The target is a STAS/SEC14 domain-containing protein from Polyangium.

Target sequence: MSGGETRIGKHVVRLEPGDVLVMELRGKILPGEMKALAREADTRLLADGVVFVLCDIAEVTEFNQESRYELRDRPRKLPPHFVAYVGTPAPVRVVLDLIIRATSLITGAKIGHRFFDTRAAARAWFVEIRARSAPRASVTLGSVS

Starting minibinder sequence: SIDEEAEETLEKVEKLLDYLEYVVTHPKFDSGEGKKERKRDAKQVYADLAVNKAKLQELRKMQ

Folding the sequences together gives this model.
Amino acid sequence: MSGGETRIGKHVVRLEPGDVLVMELRGKILPGEMKALAREADTRLLADGVVFVLCDIAEVTEFNQESRYELRDRPRKLPPHFVAYVGTPAPVRVVLDLIIRATSLITGAKIGHRFFDTRAAARAWFVEIRARSAPRASVTLGSVS
Amino acid sequence: SIDEEAEETLEKVEKLLDYLEYVVTHPKFDSGEGKKERKRDAKQVYADLAVNKAKLQELRKMQ
Repeated sequence: MSGGETRIGKHVVRLEPGDVLVMELRGKILPGEMKALAREADTRLLADGVVFVLCDIAEVTEFNQESRYELRDRPRKLPPHFVAYVGTPAPVRVVLDLIIRATSLITGAKIGHRFFDTRAAARAWFVEIRARSAPRASVTLGSVS
Repeated sequence: SIDEEAEETLEKVEKLLDYLEYVVTHPKFDSGEGKKERKRDAKQVYADLAVNKAKLQELRKMQ
């Protein structure tokens, strides 16, 4: 619980209650940093059952070719998950949208992604998704009467 | 196949992004006519990226 934060250069990755992985990225993302960030996220998705990734990139200033290659070279066969991008500058949004759509088609990975202005809006989206995914368990309990 | 077309589309996107980075960072675009070239070419790259996005959306519908 405490000390669940990982720092990679200027970037921070932490697991929050409710199995939300928060990634706070700043400035230029170097290829070595992108590889480390991706590895941390993939570990949580594969090992810890994380389903939701909140990626705050409002302070990202550069997203170069080497970072793009590292992002697309992530392990195939990731489990289904959802990524909310917060504060995405328009140029970065175009790049991320294209890479995620292409990678999903190539690998068959089921990655839902959406862009938001605020973390609150992103978290509300996760709540909505979780509510839709839970009805089967609730239906079983709701028939007790 | 849909995955082959998506792979080809991603390669086109990567080449467009490589060119955009070149246009944005290379010193030859820092002055005079070069600045106008930078703005024009960057605008064209974004238009071409939009075309490739549309292609990926169509491929998704077929999957």

All structures and effects on binding described here were predicted by computer, and none was measured.

The first round made the edit L49M in the binder's second helix. The starting design had no reliably modelled position on the target, so Leu49 had no assignable partners. Predicted binding was reduced. The methionine variant could not be placed with confidence either, leaving the loss unexplained, and the starting sequence remained the working design.

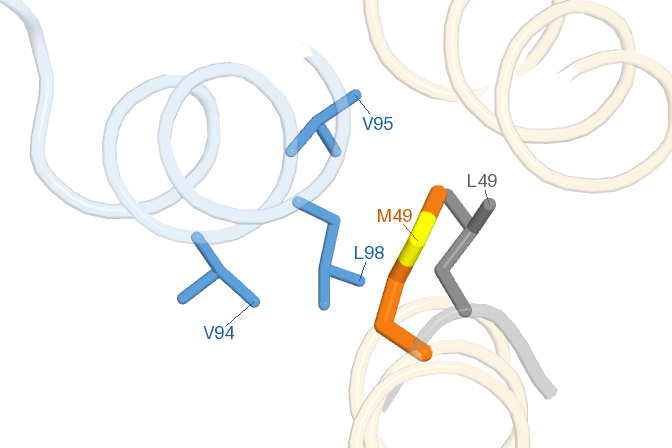
L49M, with the old side chain in gray, the new one in orange, and target residues Val94, Val95 and Leu98 in blue. These views use one predicted model apiece and draw its polar contacts as dashes; some don't hold up in repeat predictions, and the text doesn't count them.

Round two tried Y46V, exchanging a second-helix tyrosine, whose contacts were unknown, for a small branched side chain. This variant was expected to be a weaker binder. Its placement stayed uncertain, so the cost of removing the ring could not be traced to any interaction.

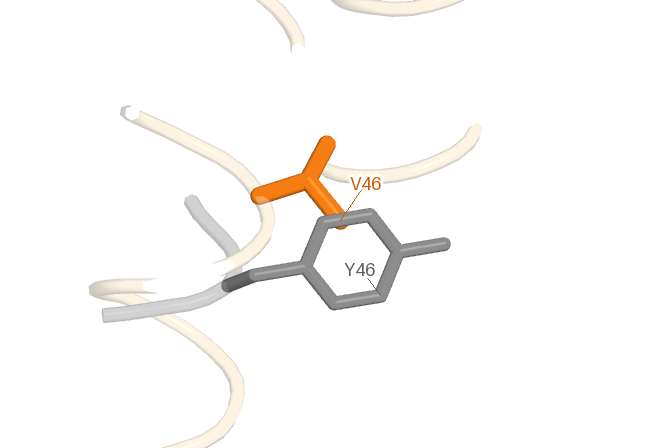
Y46V, with the old binder laid onto the new pose and no target residue near enough to draw.

In round three, Q63V put a hydrophobic residue in the loop at the binder's C-terminus, where Gln63 had no established partner. The modelled interface deteriorated. No dependable contacts emerged for Val63 to show why, and the glutamine stayed.

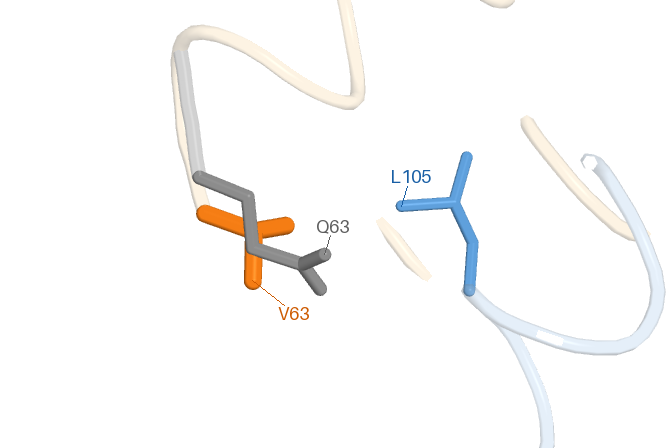
Q63V beside target Leu105.

Round four returned to the binder's Tyr46, its surroundings still undefined, with Y46W. Predicted binding fell below that of the working design. Tryptophan offered a larger aromatic surface, but the binder still did not settle into a credible orientation.

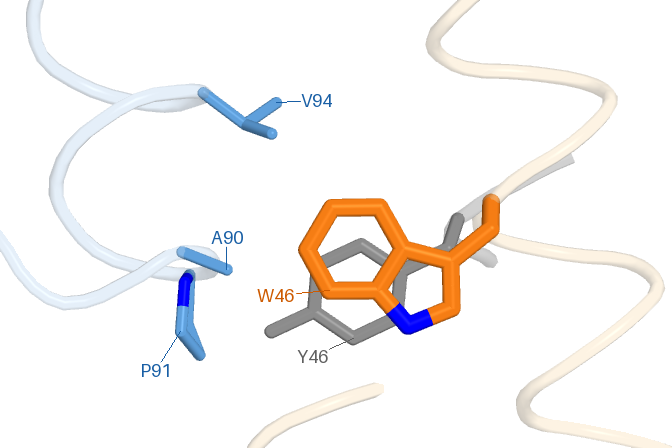
Y46W with target residues Ala90, Pro91 and Val94.

The fifth round, Q57E, added a negative charge to the second helix with little change in shape. What Gln57 touched was unresolved. The result was expected to bind more weakly, and with no trustworthy model of the complex, the cause remained open.

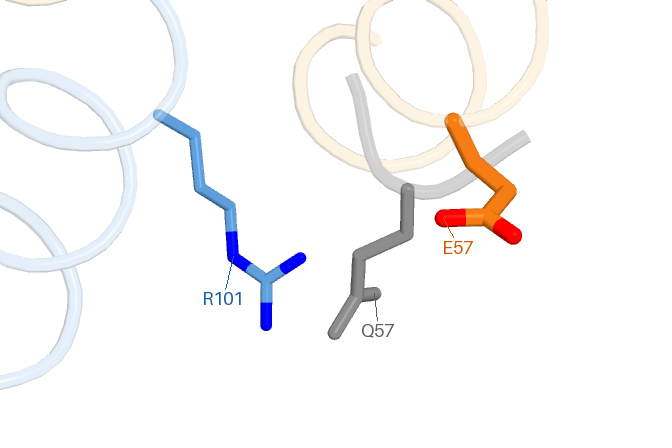
Q57E near target Arg101.

Round six reversed a charge on the same helix with K53E, again with no firm contacts for the original residue. The modelled interface worsened. Glu53 could not be assigned partners that would account for this, and the working design kept its lysine.

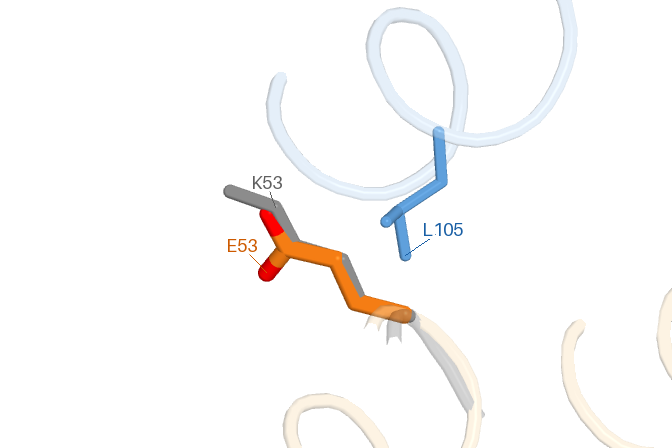
K53E and target Leu105, with the old binder laid onto the new pose.

In round seven, Y46L replaced the binder's still unplaced Tyr46 with a medium-sized aliphatic residue. Predicted binding was reduced, and the docking remained doubtful. Tyrosine thus ranked above valine, tryptophan and leucine, although the structures offered no reason for the preference.

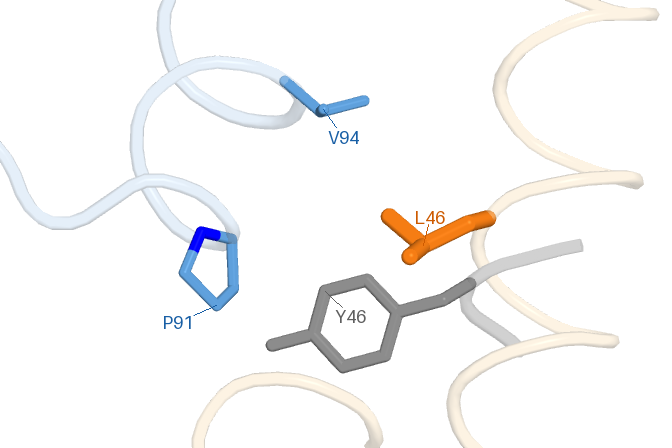
Y46L with target residues Pro91 and Val94.

Round eight made the charge reversal R60E near the end of the second helix, where Arg60 had no reliable contacts. The modelled interface improved greatly, and the variant became the working design. The binder now took a well-defined position, with Glu60 forming a salt bridge to target Arg101 and resting against target Leu105. The original arginine had probably been repelled by Arg101, whereas an acid could pair with it and anchor this end of the helix.

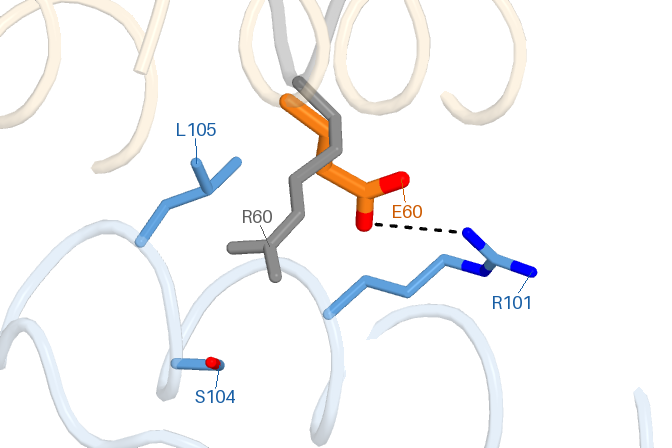
R60E with target residues Arg101, Ser104 and Leu105.

Round nine moved to the first helix with D18V. The binder's Asp18 had made a hydrogen bond to target Gln65 and a salt bridge to target Arg68. Predicted binding dropped sharply, and the edit was discarded. Val18 merely leaned on Gln65. Elsewhere, the salt bridges from binder Glu14 to target Arg68 and from binder Lys53 to target Asp97 disappeared, as did the contact of binder Leu56 with target Leu105. New packing against target Phe63, Pro91 and Val95 apparently could not make up for the lost polar interactions.

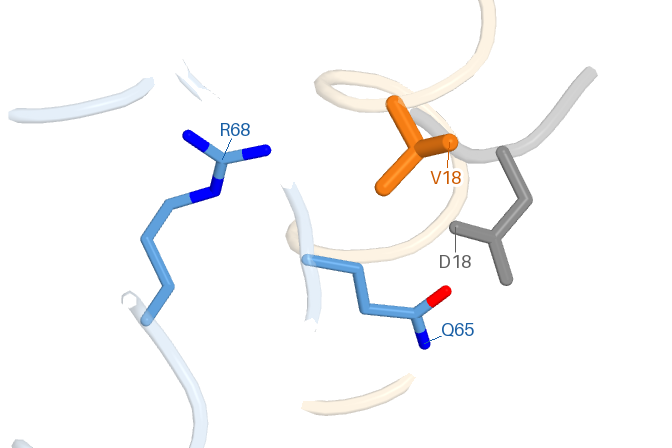
D18V with target residues Gln65 and Arg68.

In round ten, E60A trimmed away the binder side chain that paired with target Arg101 and lay against Leu105. The variant was expected to be a far weaker binder. It could no longer be positioned with confidence, which suggested that removing arginine was not enough to explain the gain in round eight: the glutamate's own interactions mattered. Glu60 was retained.

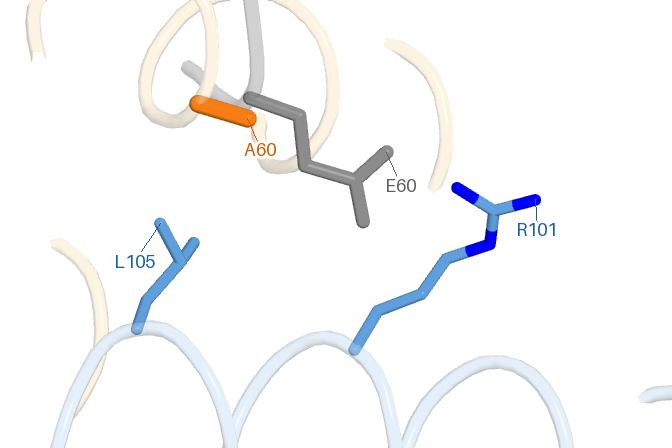
E60A with target residues Arg101 and Leu105.

Round eleven tested D3K at the start of the first helix, where Asp3 only grazed target Leu105 and Ile106. Predicted binding improved, and the edit joined R60E in the working design. Lys3 packed against Ile106. Its long hydrocarbon stem probably suited this nonpolar patch better than a short carboxylate did, and no salt bridge appeared that would give the credit to its charge.

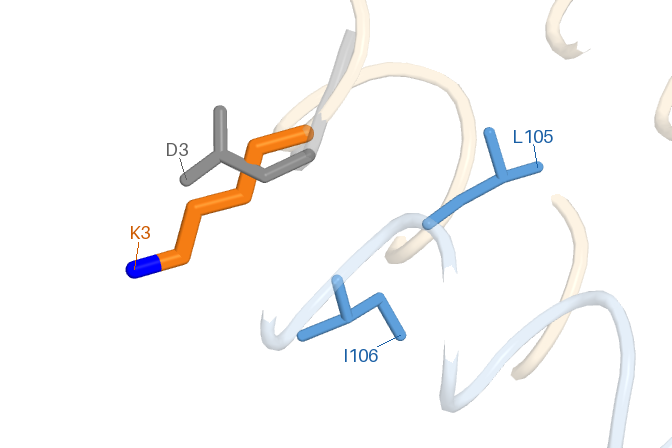
D3K with target residues Leu105 and Ile106.

The twelfth round introduced E14L in the middle of the first helix. Glu14 had formed salt bridges with target Arg68 and Arg72 and also lay along the latter. The new variant was expected to be a stronger binder and was carried forward. Leu14 nestled against both arginines and target Tyr69. Around it, binder Glu11 took up a salt bridge to Arg72, binder Asp18 gained a hydrogen bond to Tyr69, and binder Leu10 reached target Ile99, although binder Leu56 lost touch with target Arg101. The likely explanation was that the arginine stems and tyrosine ring offered a good surface for leucine, while neighbouring acids satisfied the charges.

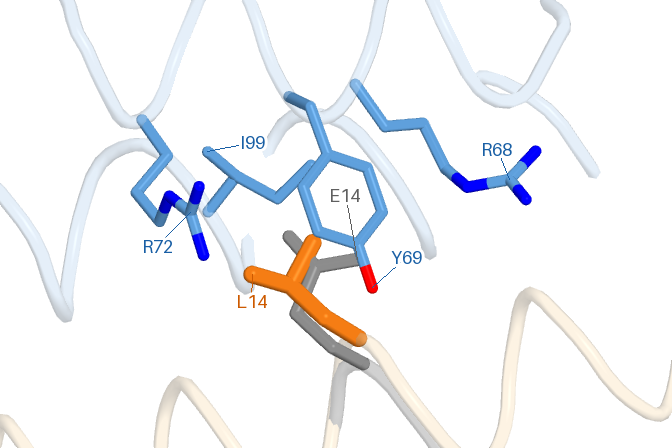
E14L with target residues Arg68, Tyr69, Arg72 and Ile99.

Round thirteen, E60D, shortened the binder acid that contacted target Arg101 and Leu105 by one methylene group. The modelled interface deteriorated, so glutamate stayed. Asp60 preserved the salt bridge and the Leu105 contact but no longer packed along Arg101. The pairing of binder Lys53 with target Asp97 was also lost, along with the contact between binder Leu14 and target Arg68. Position 60 therefore seemed to need reach as well as negative charge.

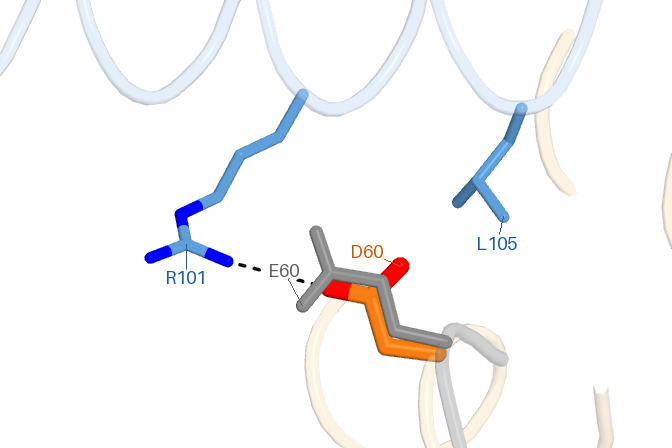
E60D with target residues Arg101 and Leu105.

In round fourteen, E21M replaced a first-helix glutamate that hydrogen-bonded to the backbone of target Gln65 and formed a salt bridge with target Arg68. Predicted binding was reduced, and the edit was dropped. Met21 lay against target Val60, Phe63 and Val92, and contacts shifted along the helix. Binder Glu7 paired with target Arg76, and binder Val13 and Leu14 met target Val95 and Ile99, respectively. However, binder Leu14 left target Tyr69, binder Leu17 left Arg68, and binder Asp18 lost its hydrogen bond to Gln65. The new contacts were probably worth less than the network they displaced.

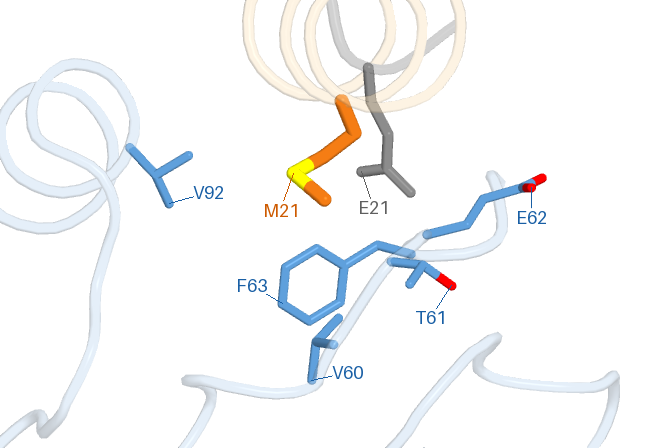
E21M with target residues Val60, Thr61, Glu62, Phe63 and Val92, the old binder laid onto the new pose.

Round fifteen tried E21H, putting a polar ring in place of the same acid that engaged target Gln65 and Arg68. A weaker binder was predicted. His21 made no persistent contact with the target. Together with the methionine result, this suggested that the position depended on a carboxylate able to reach both the backbone and the arginine, and Glu21 was kept.

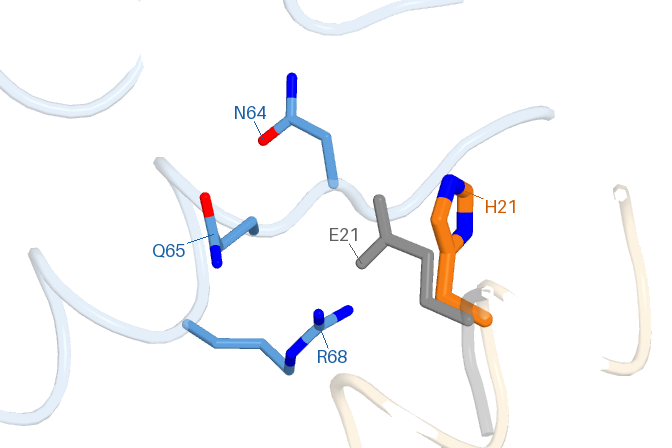
E21H with target residues Asn64, Gln65 and Arg68.

Round sixteen made A54K in the second helix, where Ala54 had no lasting contact with the target. Predicted binding was essentially unchanged, and the working design stayed as it was. Lys54 found no regular partner either, and the loss of packing between binder Leu14 and target Arg68 carried no evident cost. The position probably tolerated lysine because it lay outside the interface.

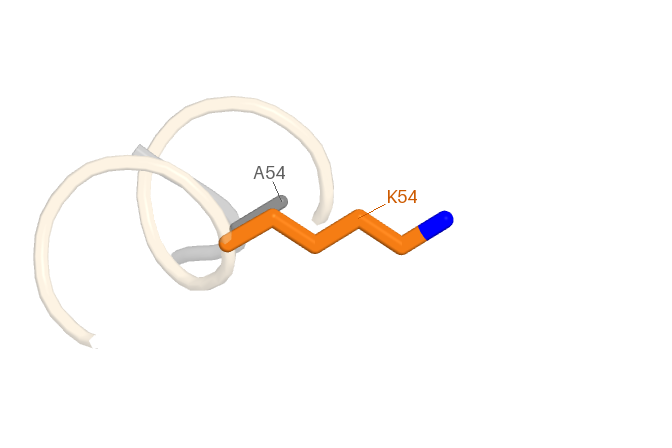
A54K, with no target residue near enough to draw.

In round seventeen, L59G removed a second-helix side chain that rested on target Leu105. The modelled interface deteriorated severely, and the edit was rejected. Gly59 hardly reached Leu105, and new contacts from binder Leu14 to target Ile99 and from binder Leu56 to target Arg101 did not compensate. Lost hydrophobic cover was the likely cause, perhaps compounded by glycine's tendency to loosen a helix just beside the binder's Glu60.

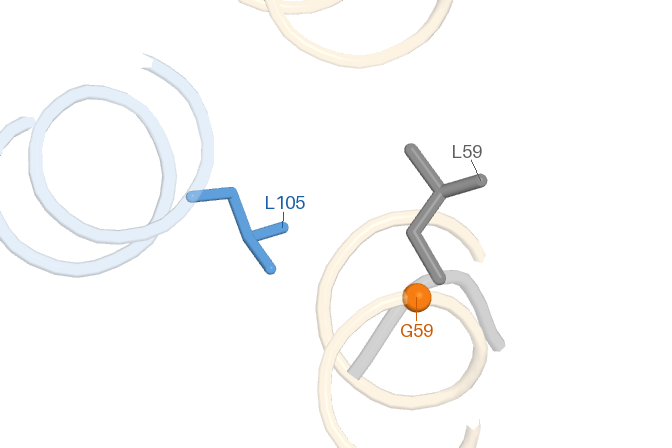
L59G beside target Leu105.

The best design overall was the one from round twelve, which combined R60E, D3K and E14L. It had a confidently modelled interface and was expected to be a far stronger binder than the starting design.

Final sequence: SIKEEAEETLEKVLKLLDYLEYVVTHPKFDSGEGKKERKRDAKQVYADLAVNKAKLQELEKMQ

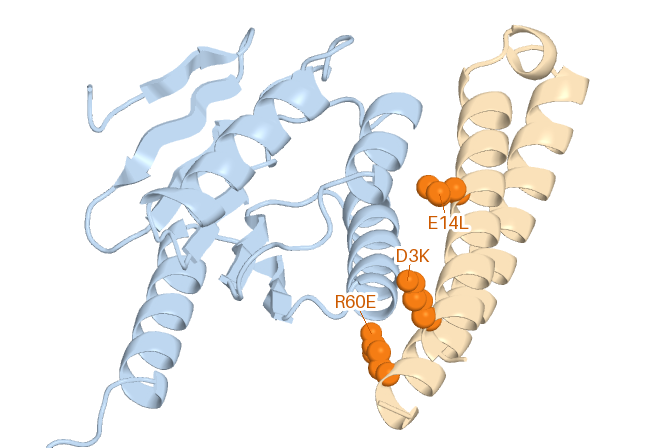
The whole final complex, with the target in pale blue, the binder in pale orange and the side chains changed by D3K, E14L and R60E as orange spheres.

For this target, the predictions favored a hydrophobic face spread across both binder helices. On the first, Leu10, Val13 and Leu17 together covered target Val95, Leu98, Ile99, Ala102 and Ile106. Leucine was preferred to glutamate at binder position 14, against target Arg68, Tyr69 and Arg72, and lysine to aspartate at position 3, beside target Ile106. On the second helix, Leu49 and Leu56 met target Leu98, while Leu56 and Leu59 covered target Leu105.

Around that face, the predictions favored matched charges: a full-length glutamate at binder position 60 for target Arg101, and binder Asp18 and Glu21 for target Gln65 and Arg68. Binder Glu11 and Lys53 added salt bridges to target Arg72 and Asp97, respectively. The choices to avoid, on this computed evidence, were a basic, small or shortened side chain at position 60, glycine at position 59, and trading the acids at positions 18 and 21 for uncharged residues, even where that brought new hydrophobic contacts.